Mutating a helical minibinder against a Defective in cullin neddylation protein

The target is the Defective in cullin neddylation protein from Panagrolaimus davidi, possibly a single domain of it: MNELTKFMKNSASQIKDPESFKEFYNFSFDYAKPLRTTGLDLLTAIAYWKIIFVKNQRVDKWISFLEKEEKRGVTKDEWKIFLDFLNTVKEDFSNYDPEDAWPVRIDDFVDFCKESC

The starting binder is: RRRRRRRRRRRRRREEEEERRRRGGNLLYIIGRGYLLYEYLYEALISIMKEFASSSSSAEEAEEIIKDISLLSSILEKIARKLEEHIKELNQ

Predicted structure:
């Protein structure tokens, strides 16, 4: 009993650095989705993004884009790469390269942002 | 020849003990991360409910907030069930 409680507290302190946060972010997708499914339904994915990234303007715009797009679930690759996109691509998209191996959804999001600005 | 069989039995026992130890550590990691996810969602739910209780909302805003509360509650229930299963597995 005390070992489990101690382990939970240690786990919480471990996600403060960027590498541990990335592992937690990726874990959340797998833990949340139903067994033997390949993706996460869009509404659940949006709820998780709102919670994990509180008060993040770029994530808010990403969610707005997804709500206007086709109601498709989120694949594991899309989930994982979105965090990489947030961490590496500047808000003005000056370092965004459409020839990099981004998912099509990310390319479409960038176009959405450029048309809305 | 008999020494060969004794060494193979010891090796299998050791491998089984190492695998059991590995499984126990894996379950603790999964339970810890699952509980952390539960905490994040629970705090978000409480925060949303506090804001809703303390503010005047339009009917449309209230409807959307209730949808968010309902979705978060459903997700929390699913995570709680998974945590219960893993905790039971750990205690075996």

All structures and effects on binding here are computational predictions, and none has been measured.

In the R33A+I79F+L83Q variant, the interaction with the target is predicted to weaken. In the starting binder, which is our working design, Arg33 on the first helix rests against target Phe27, while Ile79 and, marginally, Leu83 on the second meet target Tyr31. The variant cannot be placed reliably, so we can't tell which change does the harm.

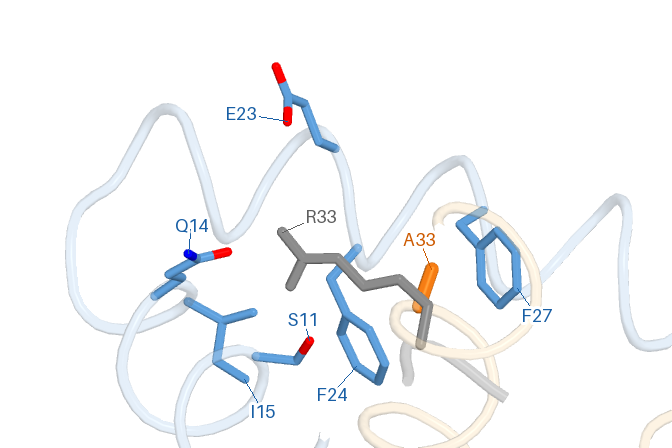
R33A laid onto the earlier design's pose near target Phe24 and Phe27, with the old side chain gray, the new one orange and target residues blue. Dashes in these pictures mark polar contacts in a single prediction; the description keeps to bonds found in a majority of the models.

With Y40V+A44M+K82L, modelled binding drops. Binder Tyr40 normally covers target Ile15 and Phe24, Ala44 meets target Ile51, and Lys82 lies against target Tyr31 while hydrogen bonding to the backbone there and at target Lys33. The new pose is uncertain, but valine has less reach than tyrosine, and leucine's side chain cannot hydrogen bond.

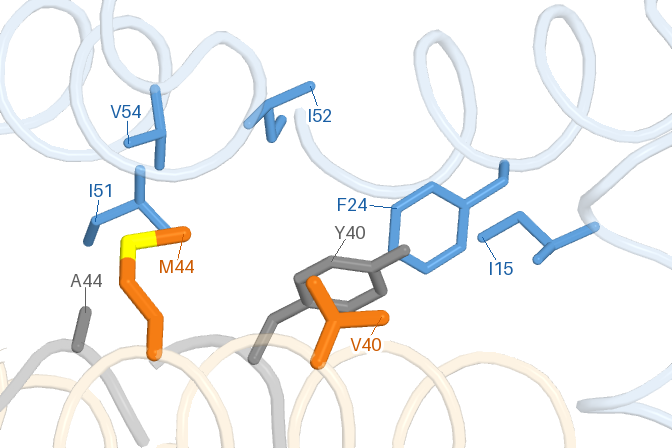
Y40V and A44M beside target Ile15, Phe24 and Ile51.

With R33S+L36Y+L71Y in place, the target is predicted to be engaged less well. Besides shortening residue 33, this replaces two binder leucines: Leu36, against target Ala12, Ile15 and Phe24, and Leu71, against target Leu43 and Ala47. Tyrosines may be too bulky or polar for these greasy spots, though there is no dependable pose to check.

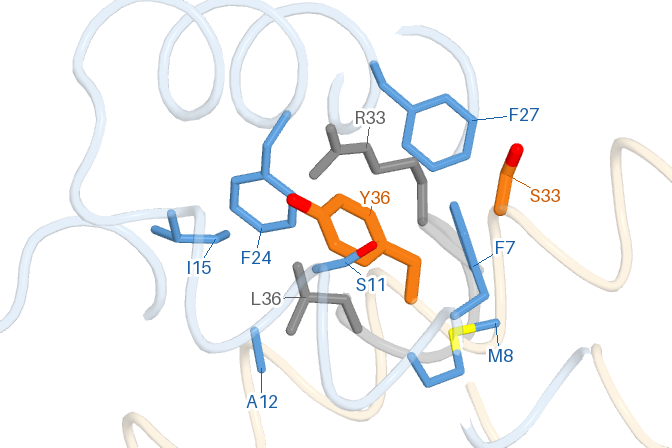
L36Y and R33S near target Ala12, Ile15, Phe24 and Phe27.

Swapped into the working design, G34S+I75Y impairs computed binding. Binder Gly34 only grazes target Phe27 and Tyr31, and Ile75 leans on target Tyr48. Both replacements add bulk, so crowding is plausible, but their positions are unresolved.

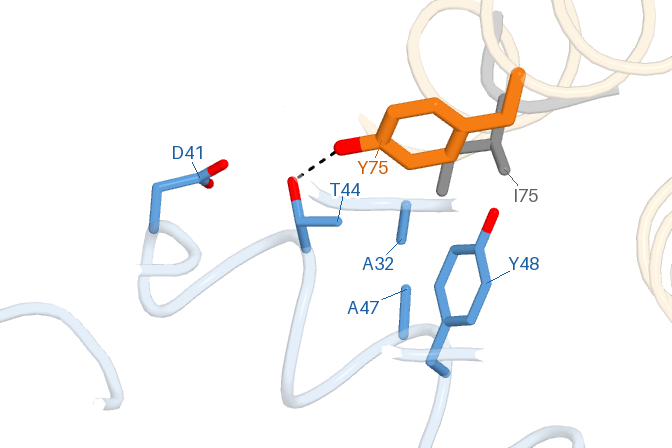
I75Y near target Thr44, Ala47 and Tyr48.

For the binder carrying I31L+L37K, predicted association is disfavored. Binder Ile31 touches target Leu4, and Leu37 sits among target Phe24, Ser28 and Tyr31. No clear pose emerges. I suspect the lysine, since burying a charge between aromatic rings is costly, but it is not tested alone.

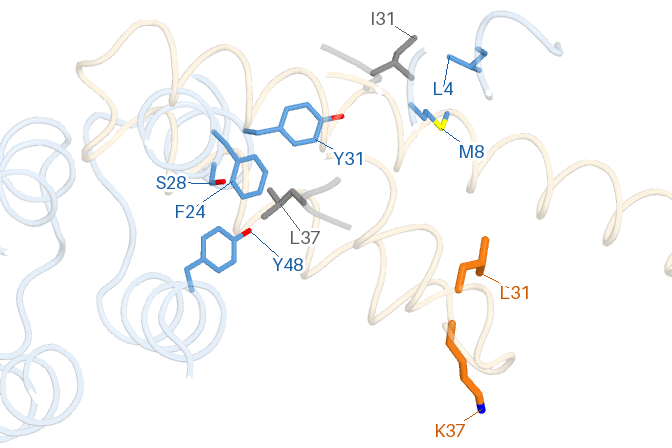
L37K and I31L laid onto the earlier design's pose near target Leu4, Phe24, Ser28 and Tyr31.

With L37M+L41M, predicted binding is essentially unchanged. Methionine keeps the hydrophobic character of binder Leu37 and of Leu41, which touches target Ile51. That may explain the tolerance, although the placement is doubtful and the working design stays as it is.

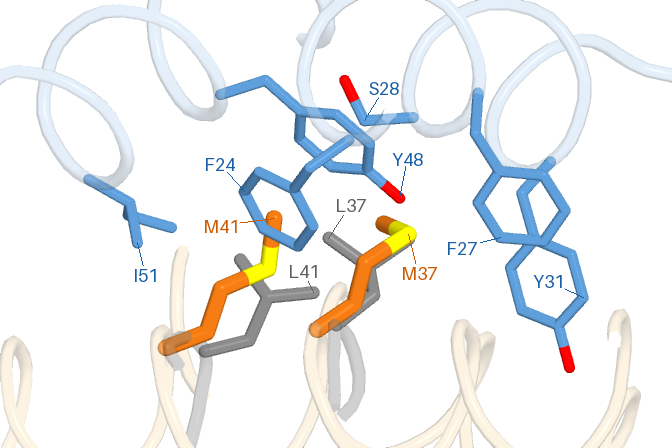
L37M and L41M near target Phe24, Tyr31, Tyr48 and Ile51.

In the Y35H+L36I+Y40W variant, the modelled interaction is preserved. Binder His35 loses the tyrosine's contact with target Met8, and Ile36 keeps only Phe24 of the leucine's target partners. Trp40, meanwhile, holds target Ile15 and Phe24 and extends to Phe21 and Ile52. The larger ring may offset the losses, and these mutations are not kept.

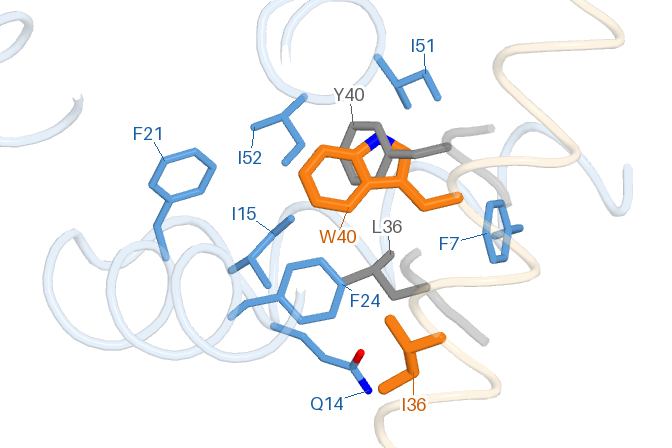
Y40W and L36I among target Ile15, Phe21, Phe24 and Ile52.

With R33I+G34S+K82Y, binding falls in the prediction. This alters binder positions facing target Phe27 and Tyr31 and removes the Lys82 amine that bonds to the target backbone. Each position has already figured in a poorer design, but always in company, and an unsettled pose leaves the cause open.

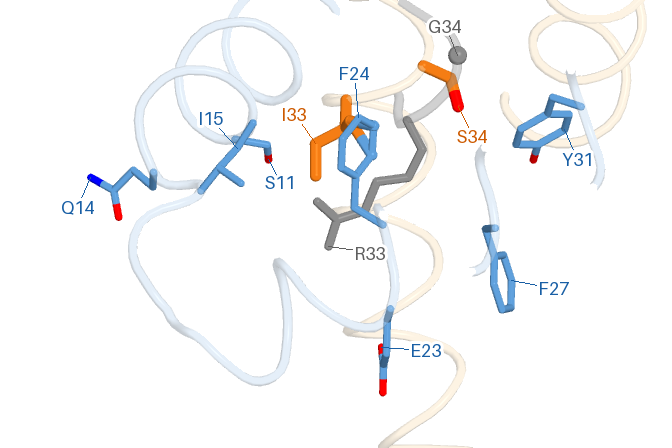
R33I and G34S near target Phe24, Phe27 and Tyr31.

With R33S+I79V in place, the target is expected to be held less well. Both binder side chains get shorter, which could leave target Phe27 and Tyr31 less covered. That is an inference from the old contacts, since the new ones can't be trusted.

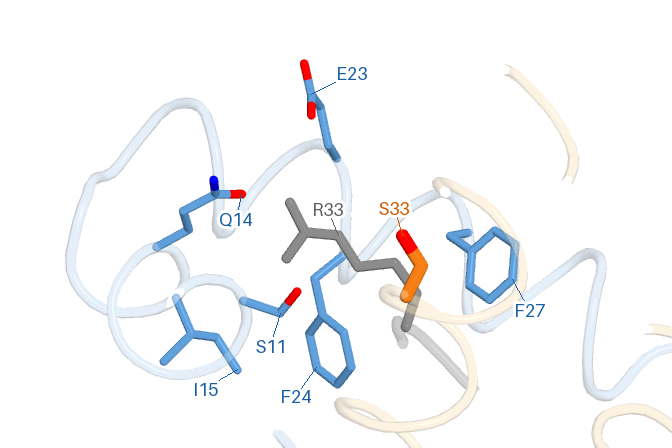
R33S near target Glu23, Phe24 and Phe27.

Introduced alone, L71F does not appreciably alter predicted binding. The binder site facing target Leu43 and Ala47 seems to accept a larger hydrophobe without profiting from it, though where the ring goes is unclear. Leucine stays.

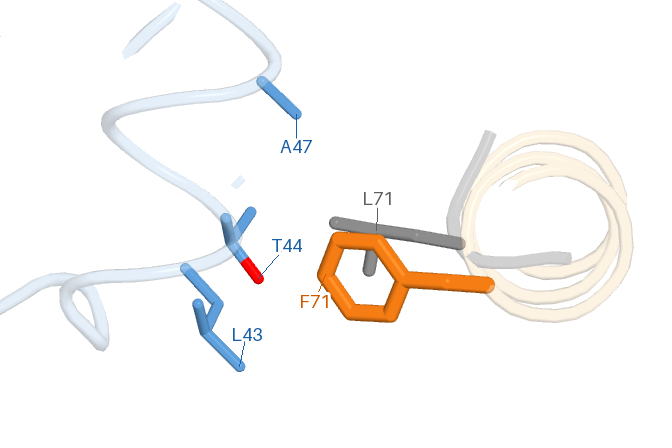
L71F beside target Leu43, Thr44 and Ala47.

For the binder carrying R33M+L37A, computed association is less favorable. Methionine could plausibly stand in for the arginine's stem against target Phe27, but alanine cannot fill the space Leu37 occupies among target Phe24, Ser28 and Tyr31. A cavity is a reasonable guess, with no firm pose to confirm it.

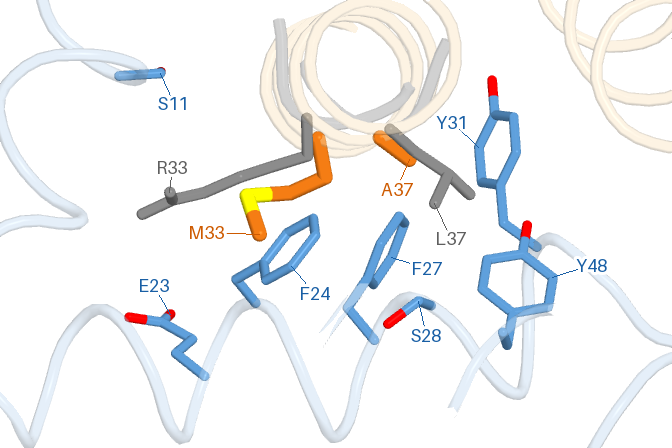
R33M and L37A near target Phe24, Phe27, Ser28 and Tyr31.

With R33Q, predicted binding improves, and this becomes the working design. Binder Gln33 keeps the contact with target Phe27 and adds Phe24, even as binder Leu71 and Leu72 let go of target Ala47 and Ile51, respectively. A neutral side chain of moderate length may suit these rings better than arginine. Alanine, serine, isoleucine and methionine came only with other mutations, so we can't say that glutamine is unique.

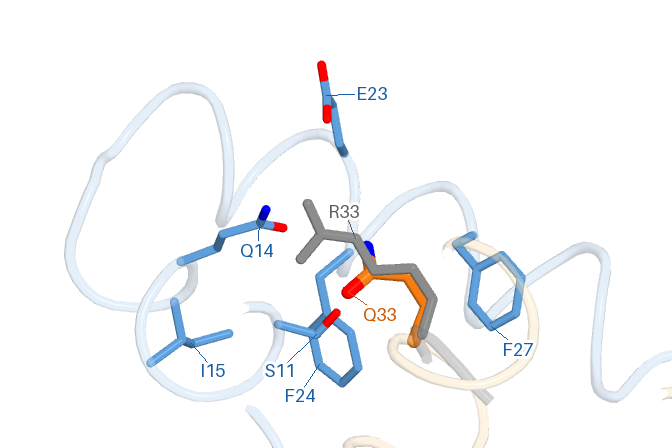
R33Q against target Phe24 and Phe27.

In the Y29W+A44Y variant, the predicted interaction is greatly strengthened, and both mutations join the working design. Binder Tyr29 touched target Phe7 and hydrogen bonded to Glu23; tryptophan instead lies against target Glu23 and Phe27. Binder Tyr44 meets target Ile51, as the alanine did, but has far more surface to offer. Greater burial of aromatic surface probably helps, though the credit can't be divided.

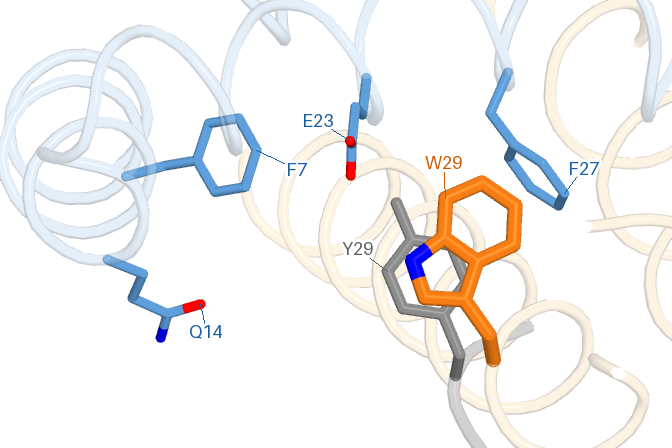
Y29W near target Phe7, Glu23 and Phe27.

With R5N+R8Y, modelled binding declines. Neither position, near the start of the binder's first helix, holds a steady target contact before or after, and the only gain is binder Tyr40 reaching target Ile52. The contacts don't explain this result.

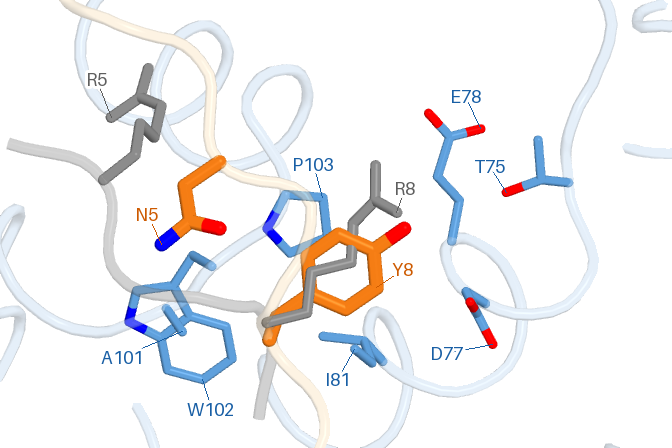
R8Y and R5N, with target Asp77, Glu78 and Trp102 drawn.

With E39Y+Y40L in place, the target is predicted to be engaged about as well as before. Binder Tyr39 reaches target Met8, where the glutamate had no steady partner, while Leu40 keeps target Phe24 and Ile51 but loses Ile15. The pose shifts, bringing binder Tyr35 onto target Phe7 and Leu37 onto target Tyr48. It looks like an even trade and is not adopted.

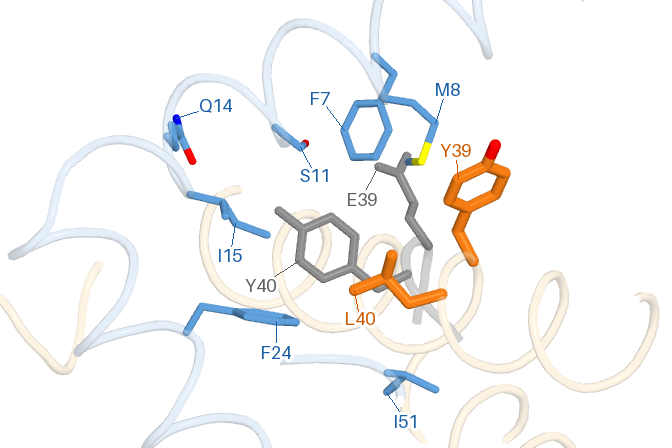
Y40L and E39Y near target Met8, Ile15, Phe24 and Ile51.

Swapped into the working design, R20E leaves computed binding about level. Binder Arg20 had no lasting contact, and in a shifted pose the glutamate forms a salt bridge with target Lys76. An exposed ion pair often barely repays the water it displaces, which may apply here. Arginine is retained.

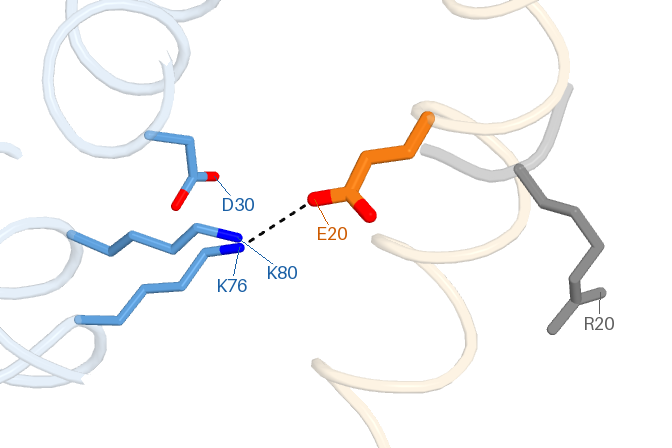
R20E near target Lys76 and Lys80, with the old binder laid onto the new pose.

For the binder carrying Y40W+Y44F, predicted association is strongly disfavored. Binder Trp40 keeps target Phe24 and Ile51 and trades Ile15 for Ile52, while Phe44 keeps target Ile51 and adds Lys50. On the second helix, binder Ile79 loses target Ala32, and His86 its hydrogen bond to target Tyr31. Trp40 was tolerated in other company when residue 44 was alanine, so it may crowd a neighboring ring, or the Tyr44 hydroxyl may matter. These contacts don't settle it.

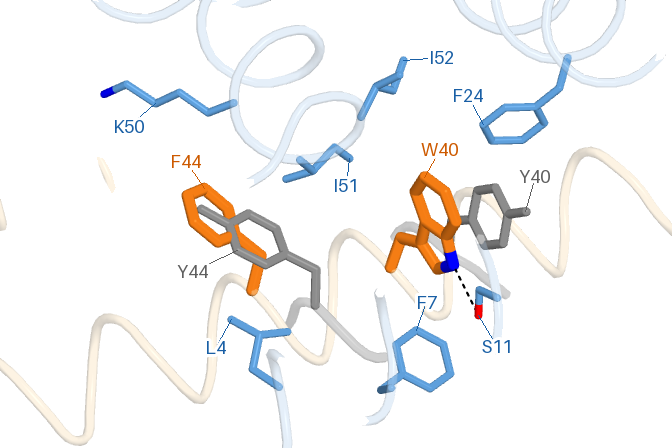
Y40W and Y44F near target Phe24, Lys50, Ile51 and Ile52.

With L37I+L41F+E43S, predicted binding improves greatly, and all three are kept. Binder Ile37 retains target Phe24, Ser28 and Tyr31 and adds Phe27 and Tyr48. Phe41 adds target Ala47 to the leucine's Tyr48 and Ile51, while Ser43 just brushes target Phe7, where glutamate had no steady contact. Binder Ile75 releases target Thr44 and Tyr48, and Ile79 remains without a contact to target Ala32. Since methionines at 37 and 41 brought no gain earlier, shape probably matters as well as hydrophobicity, though no mutation here is isolated.

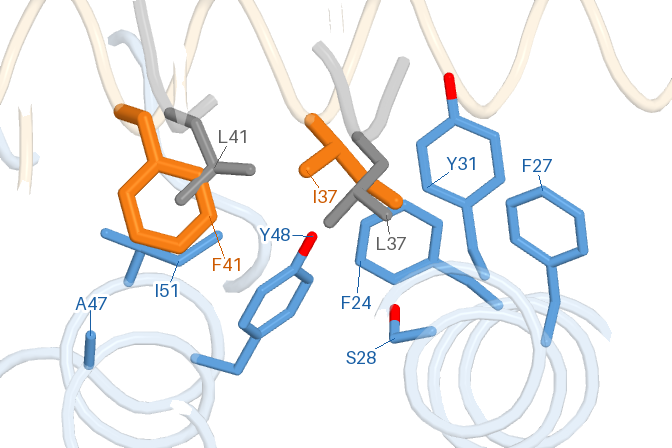
L37I and L41F among target Phe24, Phe27, Tyr31, Ala47, Tyr48 and Ile51.

The best design overall carries Y29W+R33Q+L37I+L41F+E43S+A44Y, with a confidently modelled interface and far better predicted binding than the start: RRRRRRRRRRRRRREEEEERRRRGGNLLWIIGQGYLIYEYFYSYLISIMKEFASSSSSAEEAEEIIKDISLLSSILEKIARKLEEHIKELNQ

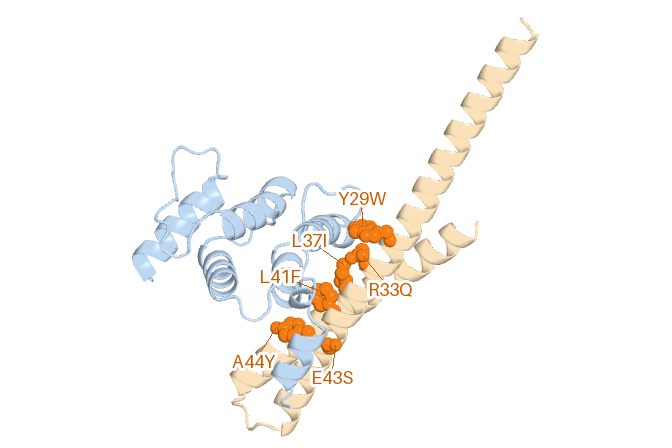
The whole final complex, with the target pale blue, the binder pale orange and the side chains that differ from the start as orange spheres.

The predictions favor a binder whose first helix covers the target's hydrophobic surface around Phe24, Phe27, Tyr31, Tyr48 and Ile51. At its center they favor a branched hydrophobe at binder position 37 and aromatic rings at 40, 41 and 44, with Leu36 alongside on target Phe24. Over target Phe27 they favor a broad ring at binder position 29 and neutral glutamine at 33, supported by Ile30. Toward the edge, binder Tyr44 also reaches target Phe7 and Lys50, and binder Ser47 and Lys50 meet target Glu3, the lysine through a salt bridge. The second helix contributes Leu71 against target Leu43, and Ile79 and Lys82 against target Tyr31, with the lysine bonding to its backbone.

The predictions argue against a charged or very small residue at binder position 37, replacing Lys82, pairing Trp40 with Phe44, and replacing Arg5 and Arg8 together, although all these warnings rest on combined mutations. An outlying salt bridge brings no predicted gain, and the large gains accompany closer-fitting hydrophobic and aromatic side chains on the first helix.